The target is a histidine kinase from Bacillaceae, shown here as a sequence that may be only one of its domains.

Target sequence: MEIKSILMSSENHNGWKIEDLLEQVIVEVSHKINKIINDPSPQAQLVVRNNLAIIEHLGAAEALQRSSYVVLDAMKPNEGPAGKPRIGK

Starting binder, a nanobody and the first parent, numbered sequentially along the chain: QVQLVESGGGSVQAGGSLRLSCAASGSTFSSLAFGWYRQAPGKQRELVAAISSSGRPIYADFVKGRFTISRDNAKNTVYLQMNSLKPEDTAVYYCKAATDFDSLFGDGDTYWGQGTQVTVSS

In silico complex, binder last:
């Protein structure tokens, strides 16, 4: 099965850094639940609870990625293409 | 066991600002998630804003950028900065703590303050 690449790499210079992608997903999930966060129905409350847990898991994943990046930066310069990180403008 | 004490409520005219504080006592502040809820007479208690243990906030849609939740782990305190207040914001405001972000919406392992009155006159 061929997997479409979305992450930044030598073969996908315009892709996302993992930590930035995770933060964007967290923001979008948060926005989605704002509309139903006070809906008293059991179905809406289950969705809210699940999405809050998802936000926590994604936040933990982002924290791990950023921790690894701090260590890797200390070991070598950040030299993406053209000597700078590839960040979409 | 966590105890929560709200302060900073009071009366203000529409368009004004208030900052609510929720001081937490107990040994686990930095691991807790917090929420601000409000209840107007004759209405159900509703979430205003919540903040995870890592500082990630969420807001009810009606806030529309007017309120900001924050936490100061060094002072064991959660804040709600309320700007552009409207008469519709008149309510008793409650602080809630929970062991997880999603647990704010459950009944286990949660703690409530006694509330602070906010009154916004036109």
């Amino acid at each position: 099965m061929e997997i479409k690449s979305i992450l930044m790499s030598s073969e996908n210079h315009n892709g996302w850094k993992i930590e930035d992608l995770l933060e964007q997903v967290i923001v979008e999930v948060s926005h989605k639940i704002n509309k139903i966060i006070n809906d008293p129905s059991p179905q809406a409350q289950l969705v809210v609870r699940n999405n809050l847990a998802i936000i926590e898991h994604l936040g933990a994943a982002e924290a791990l990625q950023r921790s690894s990046y701090v260590v890797l930066d200390a070991m070598k310069p950040n030299e993406g293409p053209a000597g700078k990180p590839r960040i979409g403008k | 066991q966590v105890q929560l004490v709200e302060s900073g409520g009071g009366s203000v005219q529409a368009g004004g600002s208030l900052r609510l504080s929720c001081a937490a006592s107990g040994s686990t502040f930095s691991s807790l998630a917090f929420g601000w809820y409000r209840q107007a007479p004759g209405k159900q208690r509703e979430l205003v804003a919540a903040i995870s243990s890592s500082g990630r906030p969420i807001y009810a849609d009606f806030v529309k950028g007017r309120f900001t939740i924050s936490r100061d782990n060094a002072k064991n305190t959660v804040y709600l900065q309320m700007n552009s207040l409207k008469p519709e914001d008149t309510a008793v405001y409650y602080c809630k703590a929970a062991t997880d972000f999603d647990s704010l919406f459950g009944d286990g392992d949660t703690y409530w303050g006694q509330g602070t009155q906010v009154t916004v006159s036109s």

All structures and outcomes below are computed: each effect comes from scoring a predicted interface, and no experiment has confirmed any of them.

## Mutant 1: S52Y/Y59S

S52Y/Y59S is a poorer predicted binder than the parent, so the starting design stays. Both positions lie in CDR2. In the parent, binder S52 hydrogen-bonds to target E56, while the backbone of binder Y59 hydrogen-bonds to target N34. The new interface is not predicted reliably enough to say what Y52 or S59 touches. One possible reason is size: tyrosine is much bulkier than the serine that fits beside E56. Because the two mutations come together, neither can be blamed alone.

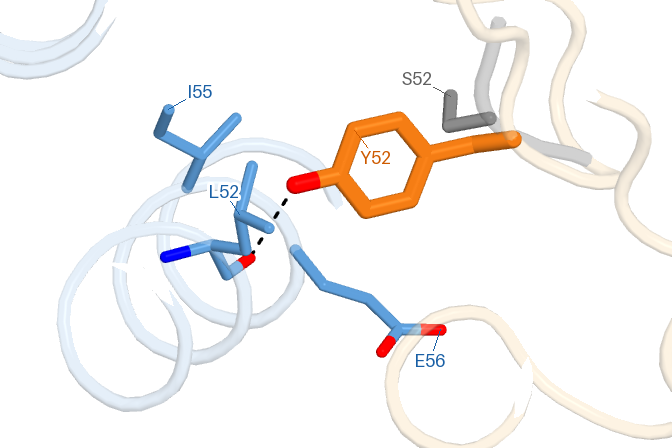
Close-up of S52Y, with the old side chain gray, the new one orange, and target residues L52, I55 and E56 blue. Only one of the repeated predictions is pictured each time, with dashes for its possible hydrogen bonds; only those that persist from model to model count as bonds in the text.

## Mutant 2: R56L/Y59R

R56L/Y59R, again in CDR2, is a far poorer predicted binder than the parent, which is kept. Binder R56 starts with salt bridges to two acidic target residues, E23 and E62, and also rests against target I26. Leucine could still offer a greasy surface to I26, but it has no charge to pair with the two glutamates, which probably hurts. The predicted placement is too uncertain to list new contacts, and the share of the loss due to Y59R remains unknown.

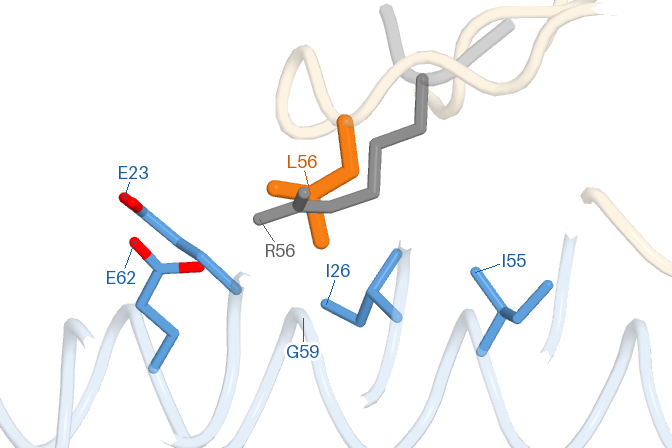
Close-up of R56L beside target residues E23, I26, I55, G59 and E62.

## Mutant 3: S54R

S54R is a better predicted binder than the parent and becomes the new parent. In the starting design, the small CDR2 residue S54 makes only marginal contact with target E56. Arginine extends further and lies against target G59 and A60, two small residues that leave room for a long side chain. Nearby, binder I58 also gains contact with target I33. The likely benefit is simply size: a longer side chain covers target surface that serine leaves exposed.

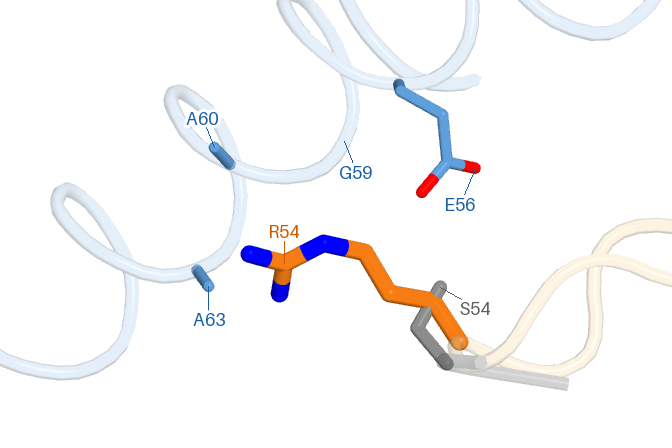
Close-up of S54R with target residues E56, G59, A60 and A63.

## Mutant 4: R56H/D102P

R56H/D102P is a better predicted binder than the parent, and both mutations are carried forward. In CDR2, H56 gives up the salt bridges of R56 to target E23 and E62, but keeps a hydrogen bond to E23 and its contacts with I26 and I55. In CDR3, D102 had touched target R49 and hydrogen-bonded to it through its backbone; P102 instead sits against target L52 and A53. The backbone of neighboring F101 now hydrogen-bonds to target E56, although S52 loses its bond there and acidic D100 comes close to the same glutamate. A nonpolar residue suits L52 and A53 better than an acid would, which may contribute, but the pair cannot be separated.

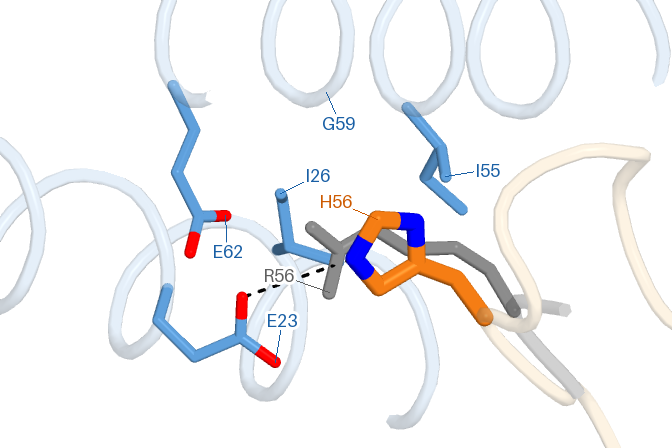
Close-up of R56H with target residues E23, I26, I55, G59 and E62.

## Mutant 5: A33S

A33S leaves the prediction essentially unchanged, so the parent stays as it was. Binder A33, in CDR1, has no steady contact with the target. Serine there just grazes target E56. Serine is nearly as small as alanine, so it probably adds too little contact to matter, even though its hydroxyl is polar.

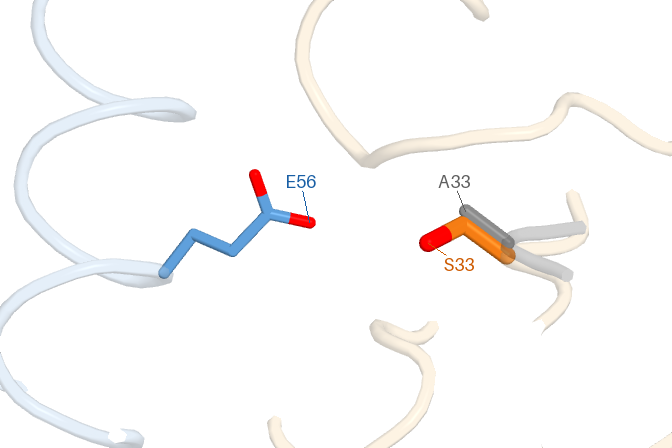
Close-up of A33S near target residue E56.

## Mutant 6: H56R/P102Y

H56R/P102Y is a far poorer predicted binder than the parent and is not kept. R56 regains its salt bridges to target E23 and E62, yet loses contact with I55. Y102 moves from L52 and A53 to R49. Around them, I58 loses target I33 and the backbone of F101 loses its hydrogen bond to E56. The restored charge pairs evidently do not make up for the other changes, perhaps because bulky tyrosine disturbs the CDR3 contacts. Which mutation does more harm is not resolved.

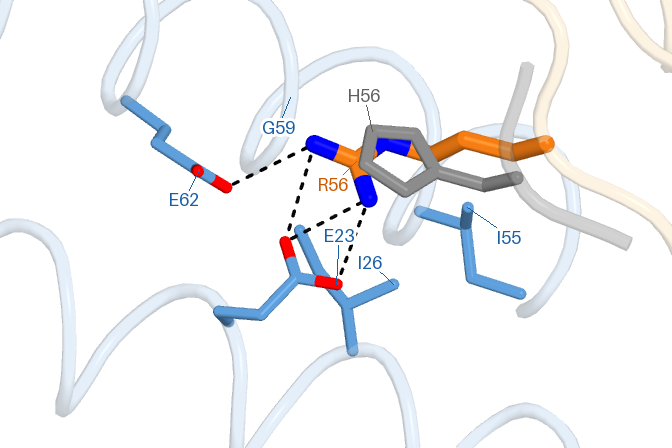
Close-up of H56R with target residues E23, I26, I55, G59 and E62.

## Mutant 7: F101W/P102L

F101W/P102L, two neighboring CDR3 mutations, is a far poorer predicted binder than the parent, which remains in place. F101 touches target L52, I55 and E56, and its backbone hydrogen-bonds to E56. W101 keeps L52 and E56 and gains a side-chain hydrogen bond to the backbone of L52, but loses I55 and the E56 backbone bond. L102 touches the same L52 and A53 as proline did. R54 even gains a salt bridge with E56, while I58 loses S30 and I33. Tryptophan's extra bulk may be what displaces these contacts, though this pair does not prove it.

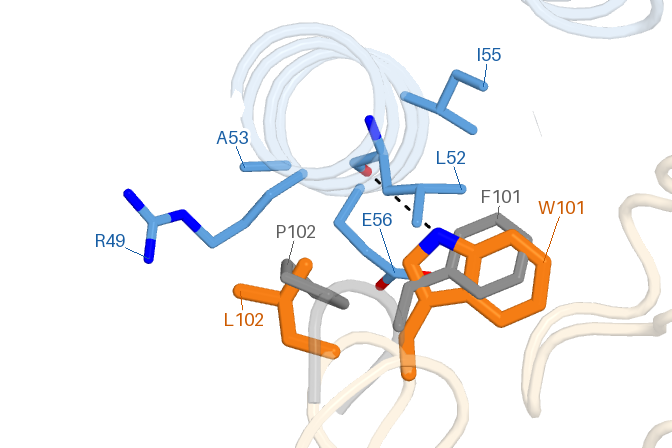
Close-up of F101W and P102L with target residues R49, L52, A53, I55 and E56.

## Mutant 8: R54W/F101T

R54W/F101T is a poorer predicted binder than the parent, so neither mutation is retained. W54 gains contact with target I55 and E56, including a hydrogen bond to E56, and keeps G59, but leaves A60. T101 hydrogen-bonds to E56 yet no longer touches L52 or I55. Elsewhere, H56 trades its hydrogen bond with E23 for one with S30, and I58 loses I33 and I37. Threonine is small and not aromatic, which fits the lost greasy contact at 101; the effect of W54 cannot be isolated.

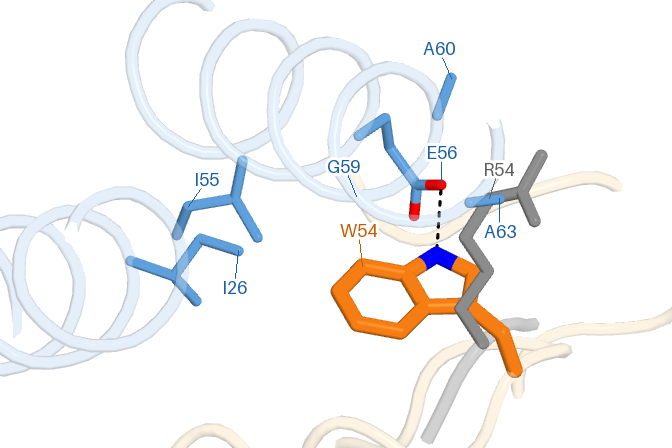
Close-up of R54W with target residues I26, I55, E56, G59, A60 and A63.

## Mutant 9: F101W

F101W, now on its own, is a far poorer predicted binder than the parent, which is unchanged. As before, W101 keeps L52 and E56 and hydrogen-bonds to the backbone of L52, but loses I55 and the backbone bond to E56. H56 also loses I55. Even relief from the nearby like charge between D100 and E56 does not compensate. Both residues are aromatic, so the likeliest problem is tryptophan's larger size.

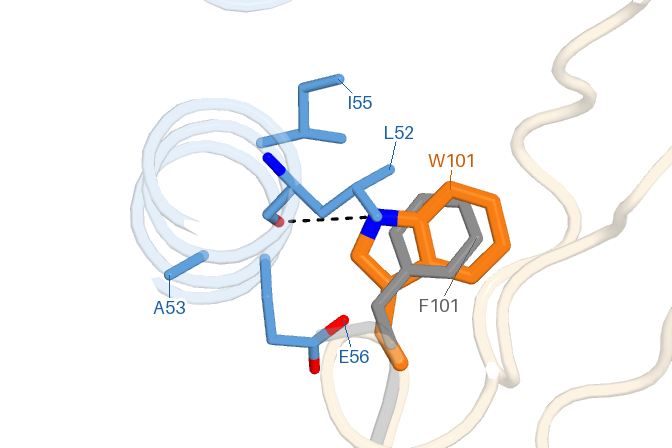
Close-up of F101W with target residues L52, A53, I55 and E56.

## Mutant 10: I58P/P102Q

I58P/P102Q is a far poorer predicted binder than the parent and is set aside. In CDR2, I58 reaches target S30, I33, I37 and L52, a mostly greasy patch; in CDR3, P102 touches L52 and A53. No dependable new contacts can be read from this prediction. Proline offers less nonpolar side chain than isoleucine, and glutamine is polar where P102 meets nonpolar residues. Either could contribute, and the pair does not say which dominates.

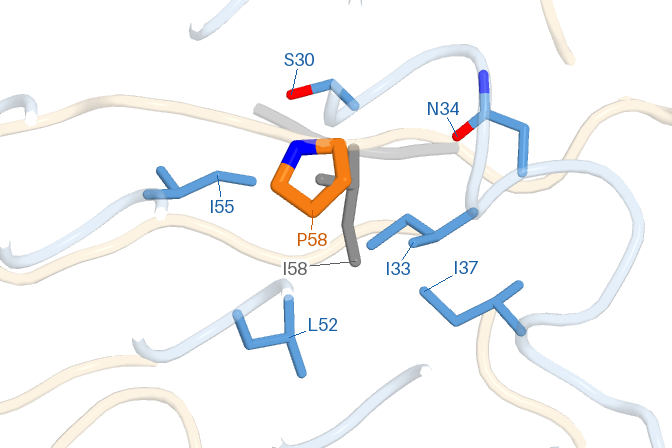
Close-up of I58P with target residues S30, I33, N34, I37, L52 and I55.

## Mutant 11: I58V/F105L

I58V/F105L is a better predicted binder than the parent, and both mutations join it. V58 touches the same four target residues as I58: S30, I33, I37 and L52. In CDR3, L105 keeps V48, R49 and L52 but leaves I37, while P102 gains R49. Both new side chains are smaller yet still nonpolar, so a somewhat easier fit against this greasy surface is plausible. The contacts alone do not fully explain the gain or assign it to one mutation.

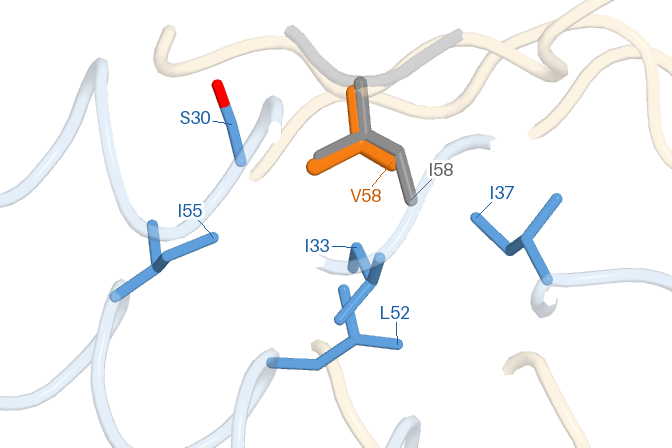
Close-up of I58V with target residues S30, I33, I37, L52 and I55.

## Mutant 12: F101K/P102F

F101K/P102F is a far poorer predicted binder than the parent, which carries on. Before the change, F101 covers target L52, I55 and E56, and P102 touches R49 and A53. The predicted arrangement afterwards is too unsure to describe. Lysine's positive charge might seem attractive near E56, but it also replaces an aromatic ring beside nonpolar L52 and I55, a probable cost. The part played by P102F is unknown.

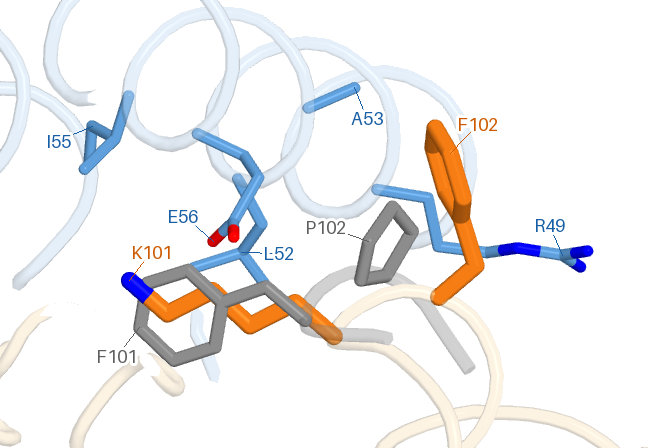
Close-up of F101K and P102F with target residues R49, L52, A53, I55 and E56.

## Mutant 13: F101S

F101S is a poorer predicted binder than the parent, so phenylalanine stays. S101 retains the backbone hydrogen bond to target E56 and adds another to the same residue. It still touches L52 but no longer I55. The mutation keeps the polar contacts and removes most of the greasy surface, suggesting that hydrogen bonds to E56 cannot replace the phenyl ring here.

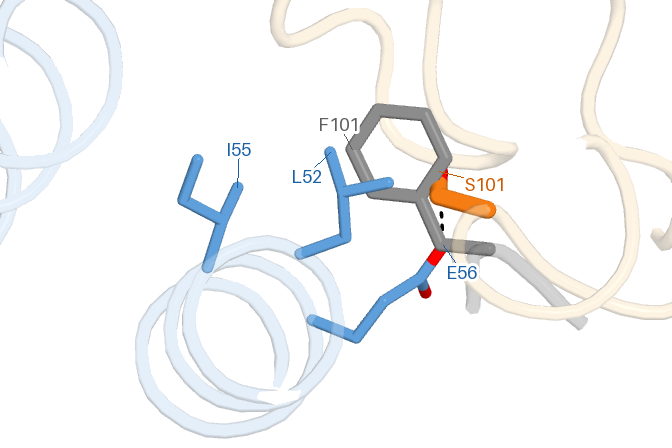
Close-up of F101S with target residues L52, I55 and E56.

## Mutant 14: F101W/L105F

F101W/L105F is a far poorer predicted binder than the parent and is dropped. W101 keeps L52 and a hydrogen bond to its backbone, but loses I55 and every contact with E56. F105 regains I37 while giving up R49. P102 loses both R49 and A53, and a new salt bridge between R54 and E56 does not rescue the design. Since F101W alone was already this damaging, tryptophan's bulk is a sufficient explanation; the effect of L105F is hidden.

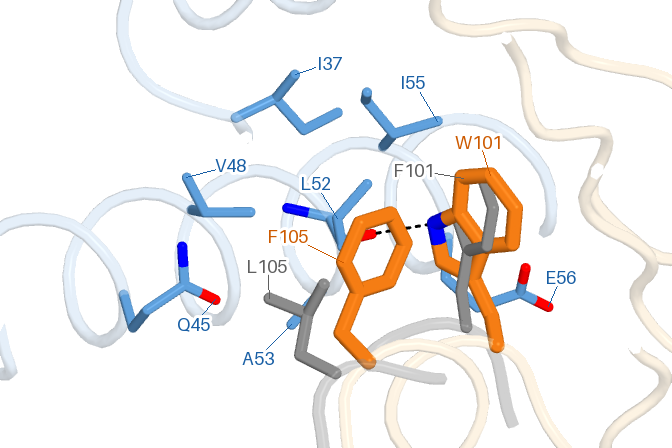
Close-up of F101W and L105F with target residues I37, Q45, V48, L52, A53, I55 and E56.

## Mutant 15: V58P

V58P is a far poorer predicted binder than the parent, which keeps its valine. P58 retains only I37 from the set of S30, I33, I37 and L52. Close by, D61 loses its backbone hydrogen bond with target N34 and its salt bridge with target K35. This single mutation shows that being nonpolar is not enough at 58: the loss probably reflects the greasy contacts proline fails to keep.

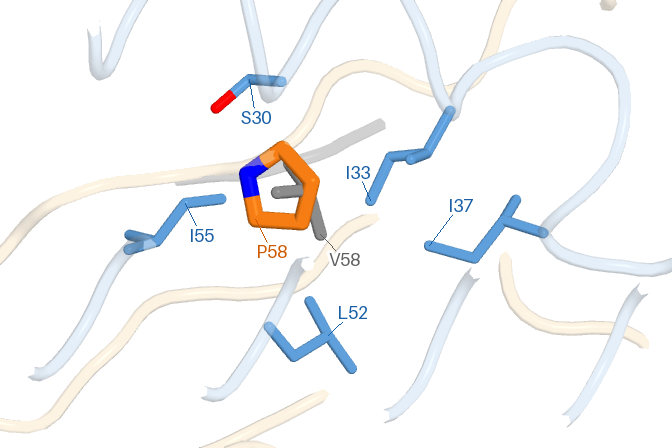
Close-up of V58P with target residues S30, I33, I37, L52 and I55.

## Mutant 16: D100N/F101I

D100N/F101I is a far poorer predicted binder than the parent, so both CDR3 residues revert. N100 removes the negative charge lying near target E56 and leaves only a glancing contact. I101 keeps L52, E56 and the backbone hydrogen bond, but loses I55. H56 also loses I55, V58 loses S30, and D61 loses its salt bridge with K35. Isoleucine is greasy but not aromatic, which may matter at 101, although the pair leaves the cause open.

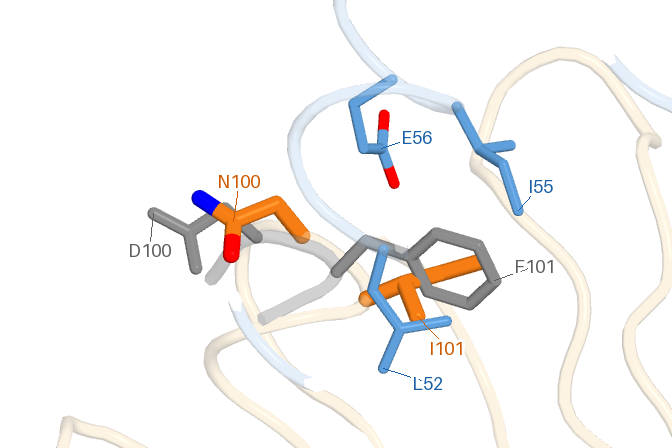
Close-up of D100N and F101I with target residues L52, I55 and E56.

## Mutant 17: H56F/L105Y

H56F/L105Y scores about level with the parent, which is retained. F56 gives up the hydrogen bond to target E23, keeps I26 and I55, and adds G59. Y105 keeps V48, R49 and L52, and its side chain hydrogen-bonds to the backbone of I37. A polar contact lost at one site and gained at another may balance out, but the pair cannot show whether either mutation is neutral by itself.

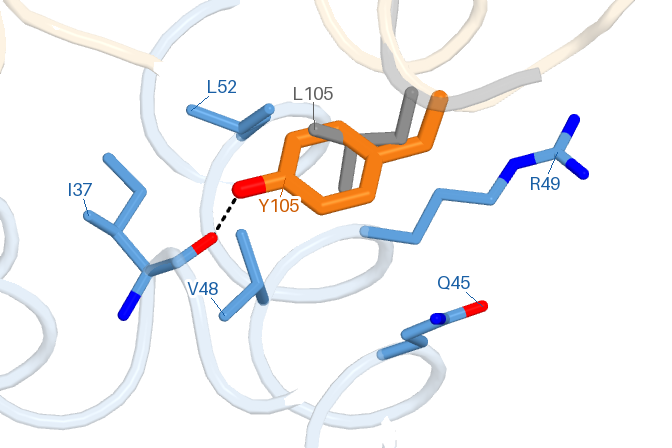
Close-up of L105Y with target residues I37, Q45, V48, R49 and L52.

## Mutant 18: P102L

P102L is a poorer predicted binder than the parent, and proline remains. L102 still touches target A53 but loses R49. Both side chains are nonpolar, so polarity does not explain the difference; the missing R49 contact is consistent with it, but is a thin explanation.

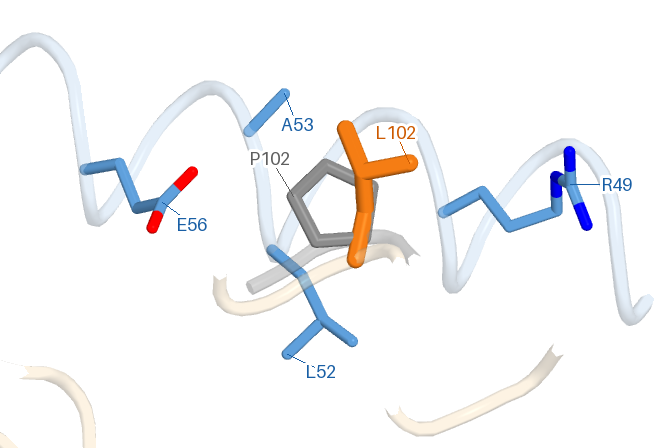
Close-up of P102L with target residues R49, L52, A53 and E56.

## Mutant 19: Y59F

Y59F is predicted to bind about as well as the parent, which is not replaced. In this parent, Y59 only skims target N34; F59 does the same and comes near I37. The mutation removes a hydroxyl and keeps the aromatic ring, so that hydroxyl probably contributes little here.

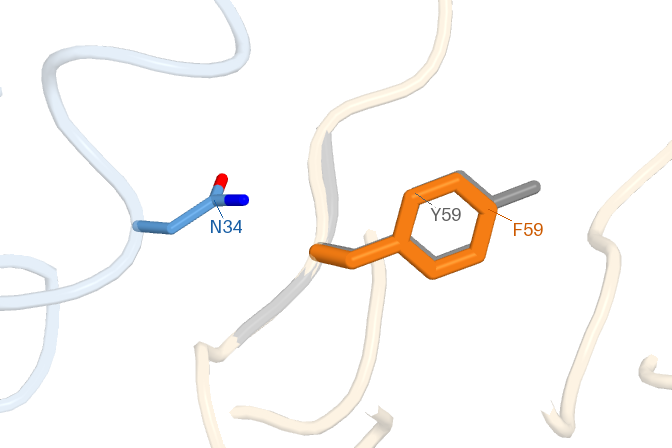
Close-up of Y59F near target residue N34.

## The final design

The best design is the parent that emerged from mutant 11. It carries S54R, R56H, I58V, D102P and F105L, and is a far better predicted binder than the start.

Final binder: QVQLVESGGGSVQAGGSLRLSCAASGSTFSSLAFGWYRQAPGKQRELVAAISSRGHPVYADFVKGRFTISRDNAKNTVYLQMNSLKPEDTAVYYCKAATDFPSLLGDGDTYWGQGTQVTVSS

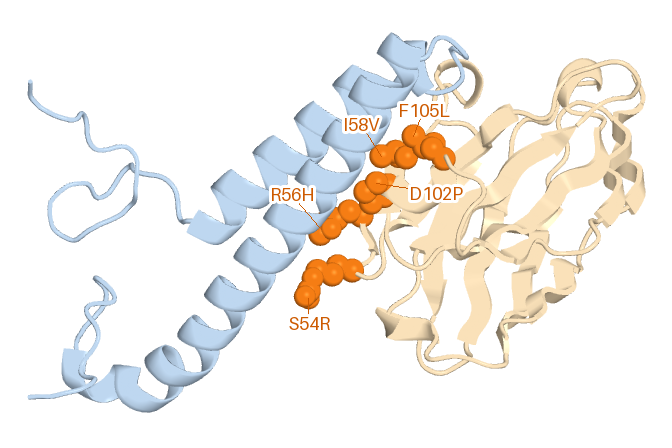
The whole final complex, with the target pale blue, the binder pale orange, and the side chains that differ from the start shown as orange spheres.

## What this target wants from a binder

The predictions favor a greasy core with selected polar contacts around it. Binder position 101 is the most clearly defined: phenylalanine covers target L52, I55 and E56, and every replacement tried scores worse. Tryptophan and serine fail on their own, so neither extra bulk nor a small polar group is a good substitute.

Position 58 needs a compact, branched nonpolar side chain against S30, I33, I37 and L52. Valine and isoleucine both make those contacts, while proline is best avoided. Position 105 also favors a side chain that can cover V48, R49 and L52; leucine serves in the best design, and tyrosine may be tolerated, though it was tested only alongside another mutation.

At 54, a long arginine over G59 and A60 is favored over serine. At 102, proline is preferred to leucine, but the contacts only partly show why, and the gain from replacing aspartate arrived with R56H. Position 56 is more open: histidine reaches E23, I26 and I55, while phenylalanine holds level only in a pair. Salt bridges from arginine to E23 and E62 do not guarantee a better prediction.

Position 59 can lose its hydroxyl, and A33S adds nothing noticeable. Around E56, extra hydrogen bonds should not be bought by giving up the greasy contacts beside it.